Engineer: The target is a promiscuous acyl-CoA thioesterase from bacteria: MTKEQVNKKAMSESKSIKTSQVYPQDTNHLHTMFGGILMANVDEIAAITAVKHAGNSVVTASTDSVDFLLPIKNGDILSYEAMVSYTGSSSMEICVQIIIEDVFEGERKLAALSFLTFVALDENGKPVRVPQVYPEDKVEKWFHETAPQRVARRKERRDESKNTIEYLSKIQHIEN

The starting nanobody, numbered sequentially along its chain, is: EVQLVESGGGLVQAGGSLRLSCVASGITVGLYLLAWYRQPPGNERDWVATILGSFISYADSVKGRFTVSRDNAKNTLYLQMNSLEPEDTATYYCWDNEDDIWGQGTLVTVSS

Structure prediction before any mutation:
């Protein structure tokens, strides 16, 4: 009988960073970045981070939250910084910080924050176990140690969604 | 608290069909990754199928014969099994990935 070995990875091993500049075609008439473009970039780097951690294909289980903290304007330089903050058996929580970098003043401002959940699958679509993560610096520790609270909150949100889905099925005759 | 209750197992002759149900409570079918597994007598559990939202996948051994579906109003996951063979004999389980919770299982016996 073979014992299952515990596999662990430092959160730093799968961290991913993407930098970009905001161009006019990415913005609305108020010269602020379209939320949809931001969210597409977030999902992309989160997926890359999840793949790096799992060593397998992944699927997005949910976009759990996106908080828009500062306007992102034409000409801004963005850094998308993603890390695995928590793991279940086959699931991974990805934290993505979206940072406006003022390279001339040397300032960094948190413009948005997002949490996403991915699930690792093998090539046939079978769920596979992922390594556990462990933090090594203060920021990693904060996200890792606060993750159980976020897990509990997103479970509550999903349970509430059930109520809405049931209501809509009844009232609007929407099949699901 | 999450609970998964399988039903619909029984004795069927080779070539026959059965539909298994997994009634969930404490989670919403369709918003969580759920899977069907089976455990043949004297063997380990084998993966059968995965469902998450619109994503569905099957083990090679059951592709084309088994179909996963769900009824969100009843919070129920189904496994439609067609063209059953004696090698499909097993206890079938549904599994909740998020909570790592298993149902009690339902026995399917396929006789020649």
């Amino acid at each position: 009988m073979t014992k299952e070995q515990v596999n662990k990875k430092a959160m730093s091993e799968s961290k991913s960073i993407k930098t970009s500049q905001v161009y006019p075609q990415d913005t609305n008439h108020l010269h602020t970045m379209f939320g949809g473009i931001l969210m597409a970039n977030v999902d992309e780097i989160a997926a890359i981070t999840a793949v790096k951690h799992a060593g397998n294909s992944v699927v997005t289980a949910s976009t759990d939250s996106v908080d828009f903290l500062l306007p992102i304007k034409n000409g801004d330089i963005l850094s998308y910084e993603a890390m695995v903050s928590y793991t279940g058996s086959s699931s991974m929580e990805i934290c993505v910080q979206i940072i406006i970098e003022d390279v001339f003043e040397g300032e960094r401002k948190l413009a948005a924050l997002s949490f996403l959940t991915f699930v690792a699958l093998d090539e046939n679509g079978k769920p596979v176990r992922v390594p556990q993560v462990y933090p090594e610096d203060k920021v990693e520790k904060w996200f890792h140690e606060t993750a159980p609270q976020r897990v509990a909150r997103r479970k509550e949100r999903r349970d509430e969604s059930k109520n809405t889905i049931e209501y809509l099925s009844k009232i609007q005759h929407i099949e699901n | 608290e999450v609970q998964l209750v399988e039903s619909g197992g029984g004795l069927v002759q080779a070539g026959g069909s059965l539909r298994l149900s997994c009634v969930a409570s404490g989670i919403t079918v369709g918003l969580y990754l759920l899977a069907w597994y089976r455990q043949p007598p004297g063997n380990e559990r084998d993966w059968v199928a995965t469902i998450l939202g619109s994503f569905i996948s099957y083990a090679d051994s059951v592709k084309g014969r088994f179909t996963v579906s769900r009824d969100n109003a009843k919070n129920t996951l189904y496994l439609q099994m067609n063209s059953l063979e004696p090698e499909d004999t097993a206890t079938y389980y549904c599994w909740d990935n998020e909570d790592d919770i298993w149902g009690q299982g339902t026995l399917v016996t396929v006789s020649s």

Analyst: All structures and binding changes here are computed rather than measured, reflecting how a model judges each variant's predicted interface.

Engineer: What does S57R/Y58R do in the binder's CDR2? S57 rests on target G125 and hydrogen-bonds to its backbone, while Y58 grazes target N124.

Analyst: It performs about level with the starting design in silico, so neither swap is kept. R57 still lies against G125 without the hydrogen bond, and R58 only grazes N124. That bond may be dispensable.

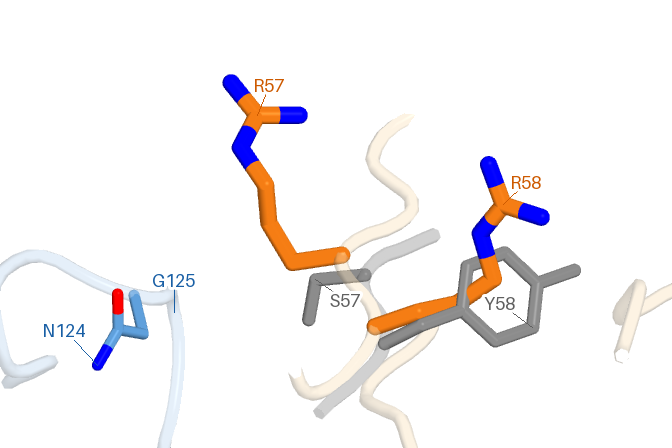
S57R/Y58R beside target N124 and G125, with old side chains gray, new ones orange and target residues blue. Each close-up shows one of several predicted models, with close polar atoms joined by dashes; the text goes by what most predictions agree on, which may be fewer bonds.

Engineer: And T28D/L52V/Y58T/N97T? T28 in CDR1 touches target K162, and L52 in CDR2 touches target A61. Y58 grazes target N124, and N97 in CDR3 skims target S90, S91, V119 and P127.

Analyst: This variant underperforms the start in silico. D28 stays against K162 without forming a salt bridge, T58 makes no lasting contact, and T97 meets P127. The shorter V52 hardly reaches A61, a possible cost among several changes.

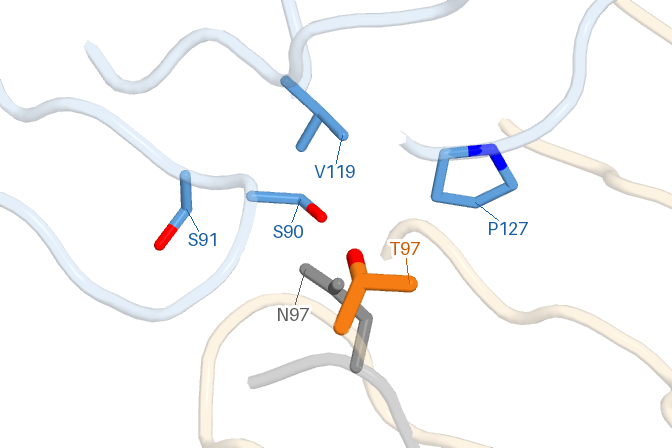
N97T with target S90, S91, V119 and P127.

Engineer: What about Y58P/E98M/D99R/D100L? Besides Y58, that replaces three CDR3 acids: D99 forms a salt bridge with target K155, E98 brushes target S91, V151 and R158, and D100 brushes target R129.

Analyst: In silico it underperforms badly, and the model cannot place the binder reliably. Trading three negative charges for a positive one plausibly clashes with this basic surface, though proline could also distort CDR2.

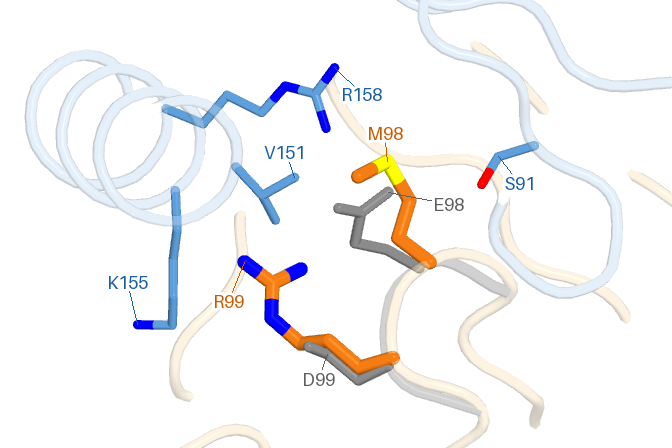
E98M/D99R with target S91, V151, K155 and R158.

Engineer: How does S57A/N97V fare? It replaces the serine bonded to target G125 and the asparagine hovering near target P127.

Analyst: It outperforms the start in silico and becomes the incumbent. A57 barely reaches the target, while V97 settles against P127. Binder E98 gains a backbone hydrogen bond to target S91, and binder D100 meets target S89, though L52 slips off target A61. A compact nonpolar group against the proline ring may seat CDR3 better, but neither swap is tested alone.

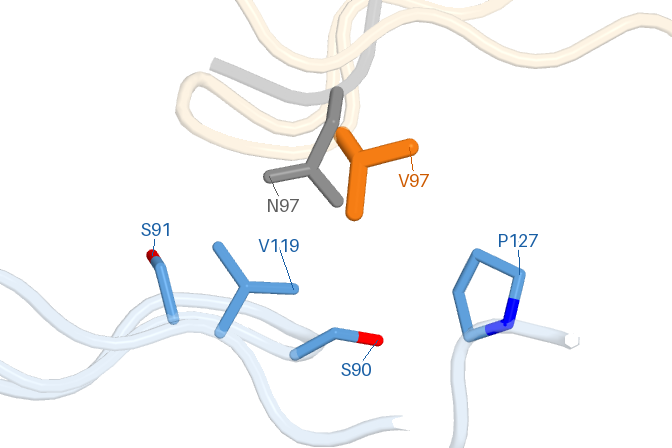
N97V with target S90, S91, V119 and P127.

Engineer: On that background, what of L31R/Y32R/L52K/D100W? L31 and Y32 in CDR1 lean on target R158, L52 skims target V59 and T60, and D100 touches target S89.

Analyst: It underperforms the incumbent by a wide margin in silico. R31 leaves R158, R32 puts a like charge beside it, and K52 makes little contact. W100 still touches S89, but E98 loses its bond to target S91. Electrostatic repulsion is a likely contributor.

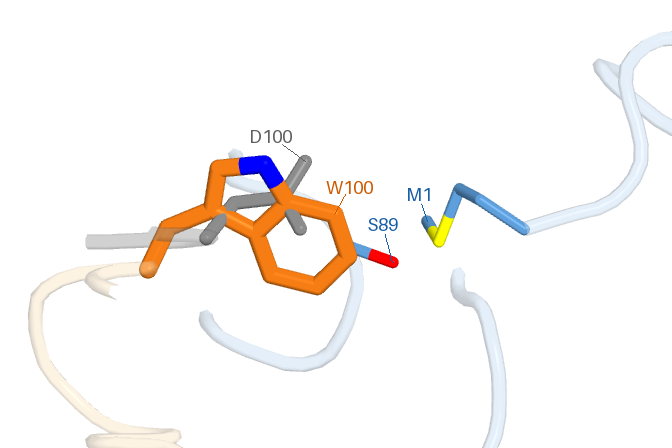
D100W with target M1 and S89.

Engineer: Consider T28L/F55W/V97T. T28 sits against target K162, F55 in CDR2 against target L121, and V97 against target P127.

Analyst: The variant underperforms in silico. L28 adds target I165 and W55 adds target G125, so wider contact is no guarantee. T97 still touches P127, but binder E98 ends up near a like charge, target D64. A hydroxyl at 97 may suit the proline less than a methyl.

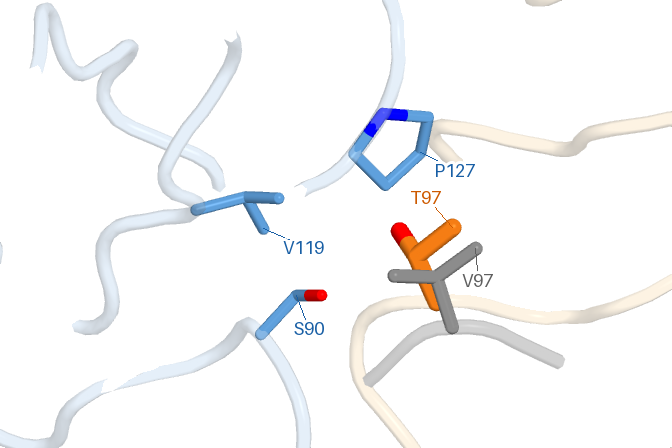
V97T with target S90, V119 and P127.

Engineer: What happens with L52F/F55L/D99N? L52 hardly reaches target V59 and T60, F55 touches target L121, and D99 pairs with target K155.

Analyst: The result is roughly a tie in silico, and the incumbent stays. F52 reaches target A61, and binder L33 picks up L121 as L55 withdraws. N99 touches K155 without the salt bridge. Gains and losses may cancel, or that bridge may matter little.

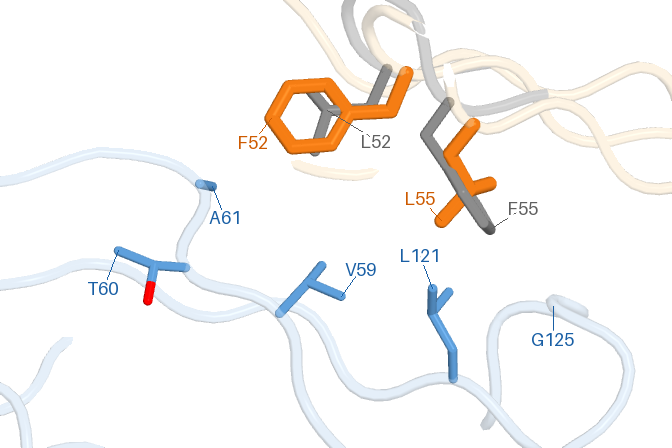
L52F/F55L with target V59, T60, A61, L121 and G125.

Engineer: And A35M/E98W? A35, at the end of CDR1, grazes target P127. E98 has its backbone bond to target S91 and a salt bridge to target R158.

Analyst: That pair underperforms heavily in silico. W98 lies against R158 and target A61, but both polar links are gone. M35 reaches P127 while binder W95 and V97 lose it, suggesting that the added bulk displaces CDR3.

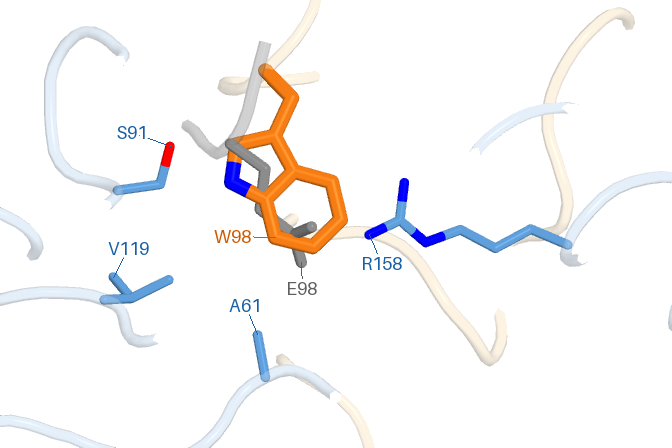
E98W with target A61, S91, V119 and R158.

Engineer: How about T50I/V97L? T50 in CDR2 hydrogen-bonds to the backbone of target G125, and V97 rests on target P127.

Analyst: It underperforms in silico. Both new side chains touch P127 and the binder shifts, with L97 replacing E98 as the backbone partner of target S91. Isoleucine has no hydroxyl to bond with G125, and two larger residues may crowd the proline.

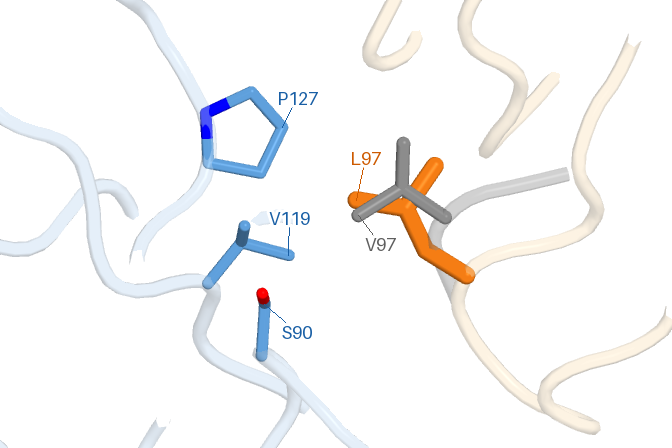
V97L with target S90, V119 and P127.

Engineer: What does T50W/V97I/E98D give? It changes the same two contacts, plus the glutamate linked to target S91 and R158.

Analyst: It underperforms severely in silico, with no dependable bound arrangement to inspect. Tryptophan may be too large at 50, and aspartate too short to reach R158, but both are conjecture.

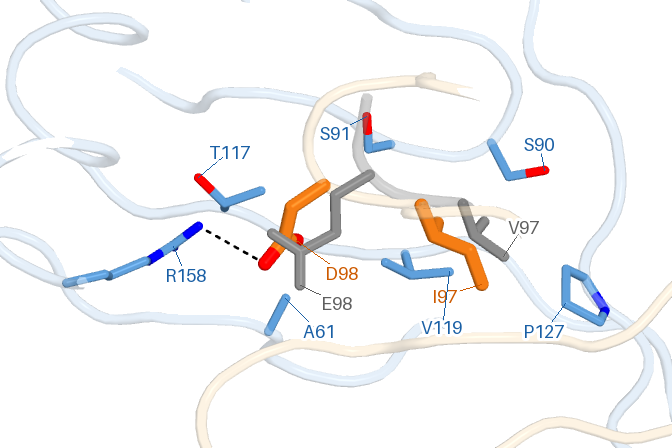
E98D/V97I with target A61, S90, S91, T117, V119, P127 and R158.

Engineer: Take T28P/L31F/L34M/L52F. T28 touches target K162 and L31 target R158. L34 in CDR1 has no stable contact, and L52 skims target V59 and T60.

Analyst: This one outperforms the incumbent in silico, and all four swaps carry forward. P28 meets target R158, D159 and K162, while F31 spans target R158, S161, K162 and I165. F52 reaches target A61, and M34 stays off the interface. Since L52F also appeared in a tie, CDR1 is the likelier source, perhaps because a broad ring fits the nonpolar stems of the helix's long side chains.

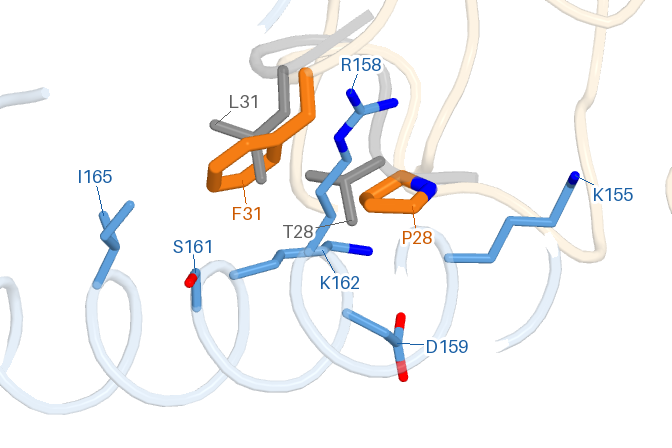
L31F/T28P with target K155, R158, D159, S161, K162 and I165.

Engineer: From there, what about P28I/F31M/Y32W/F55H? P28 and F31 cover that target helix, Y32 hydrogen-bonds to target R158, and F55 now rests on target G125.

Analyst: In silico, it underperforms the new incumbent. I28 keeps target K162 and makes a backbone bond to target D159, but M31 and H55 disengage, and W32 only skims target T60 and A61. Losing the aromatic contacts on the helix probably hurts.

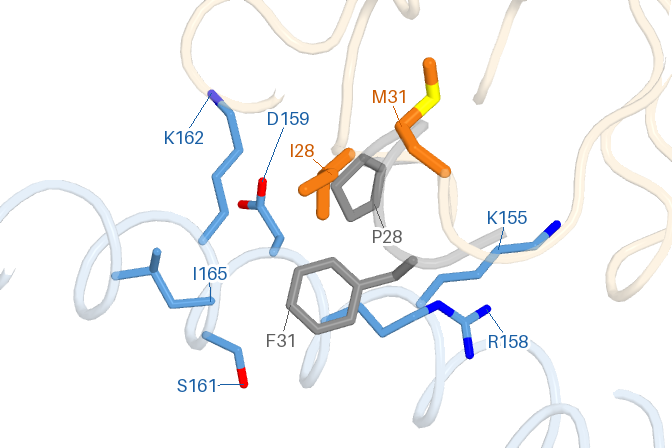
P28I/F31M with target K155, R158, D159, S161, K162 and I165.

Engineer: And just P28L/F55H, replacing the proline on target R158, D159 and K162 and the ring on target G125?

Analyst: It also underperforms in silico. L28 touches K162 and target I165, while binder F31 loses R158 and K162, so leucine may compete with that ring for space. H55 again makes no lasting contact, which could matter as much.

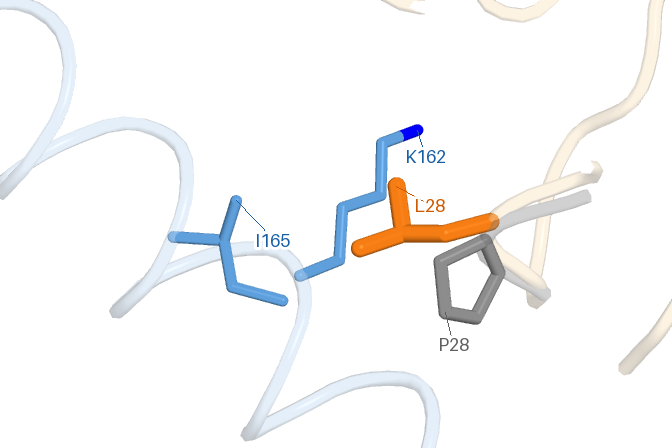
P28L with target K162 and I165, the old binder overlaid on the new pose.

Engineer: What comes of F31V/Y32K/T50I? F31 spans the target helix, Y32 bonds to target R158, and T50 bonds to target G125.

Analyst: The trio underperforms in silico. V31 loses the helix, apparently too short, and K32 brings positive charge close to R158. I50 touches G125 and target P127 without the hydrogen bond. Any of these could contribute.

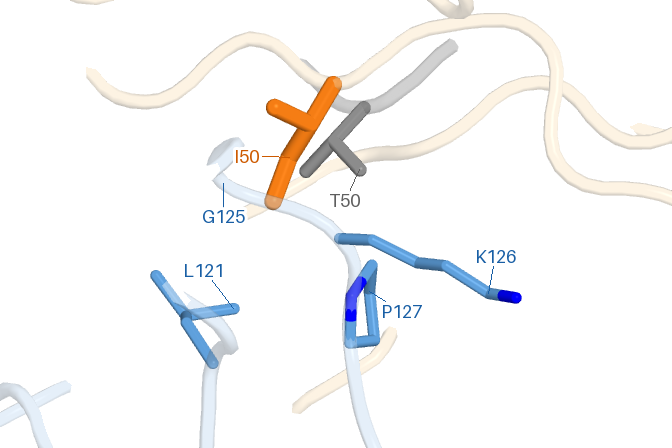
T50I with target L121, G125, K126 and P127.

Engineer: How does Y32L/F52I/D99L/D100Y do? Y32 holds target R158, F52 touches target A61, D99 pairs with target K155, and D100 touches target S89.

Analyst: It underperforms sharply in silico. I52, L99 and Y100 keep those neighbors, and binder D96 takes over the K155 salt bridge. However, L32 disengages, and binder V2, I27 and P28 lose helix contacts. Removing the tyrosine and two acids together may loosen the hold on this basic helix.

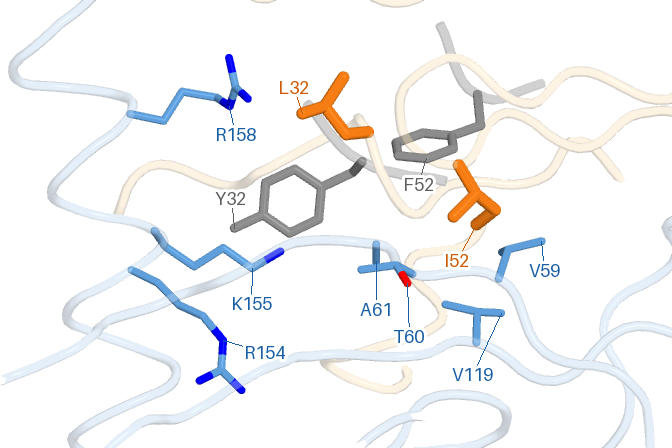
F52I/Y32L with target V59, T60, A61, V119, R154, K155 and R158.

Engineer: What about I27F/Y32R/L33I, all in CDR1? I27 touches target K155, Y32 bonds to target R158, and L33 lies across target V119 and L121.

Analyst: It underperforms in silico. F27 merely brushes R158, I33 keeps only V119, and binder P28 and F31 both lose R158. R32 again faces that arginine, so repulsion is plausible, although no variant isolates it.

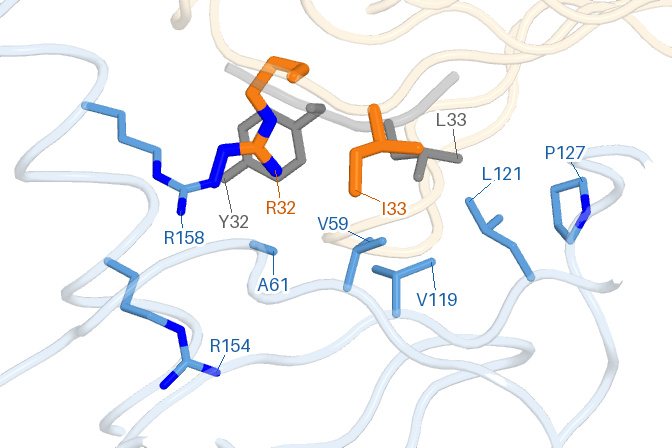
L33I/Y32R with target V59, A61, V119, L121, P127, R154 and R158.

Engineer: And P28A/G30M/I56R? P28 touches target R158, D159 and K162, while G30 in CDR1 and I56 in CDR2 have no stable contact.

Analyst: It outperforms the incumbent in silico and replaces it. A28 keeps only K162, but M30 reaches both K162 and target I165, and binder framework N72 gains a backbone hydrogen bond to K162. R56 stays clear of the target, and F52 leaves target A61. Methionine may extend the nonpolar cover along the helix, with alanine leaving it room.

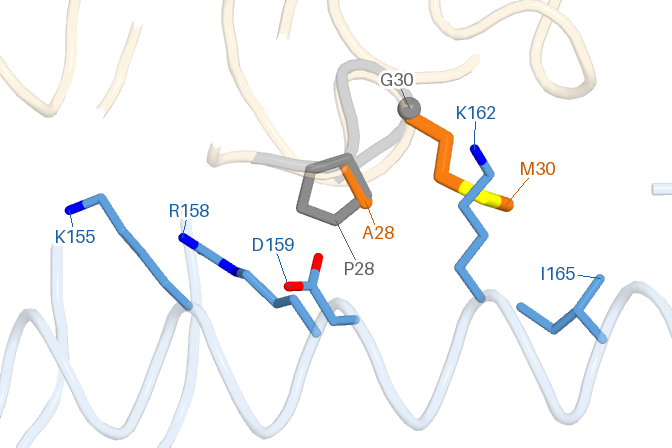
P28A/G30M with target K155, R158, D159, K162 and I165.

Engineer: Which design is best overall?

Analyst: That one, carrying T28A/G30M/L31F/L34M/L52F/I56R/S57A/N97V. It far outperforms the start in silico, with a confidently predicted interface: EVQLVESGGGLVQAGGSLRLSCVASGIAVMFYLMAWYRQPPGNERDWVATIFGSFRAYADSVKGRFTVSRDNAKNTLYLQMNSLEPEDTATYYCWDVEDDIWGQGTLVTVSS

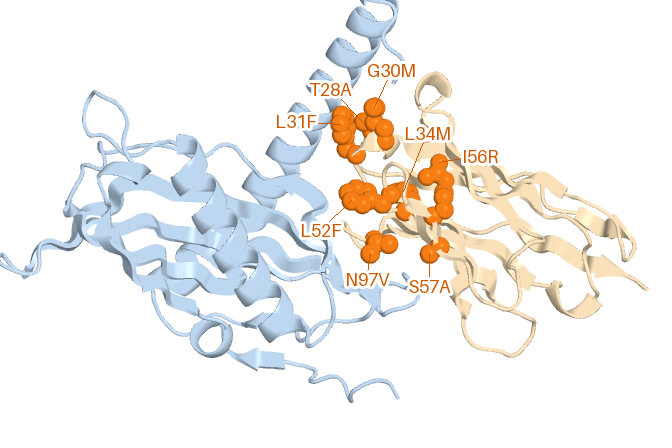
The final complex, with the target pale blue, the binder pale orange and side chains that differ from the start as orange spheres.

Engineer: What does this target want from a binder?

Analyst: The predictions favor nonpolar cover on the target helix from K155 to I165: binder I27, alanine or proline at 28, M30 and F31, with Y32 hydrogen-bonding to target R158. They favor an acidic CDR3, with E98 pairing with R158 and D99 with K155, though a variant lacking the latter bridge ties.

Binder L33 covers target V119 and L121. Around target G125 and P127, the favored set is binder W47, F55 and W95, a hydrogen-bonding T50 and a compact V97.

The predictions disfavor positive charge at binder 32, removing several CDR3 acids, bulk at 35, 50 or 97, and histidine at 55. Every variant combines swaps, so these single-position preferences remain inferences.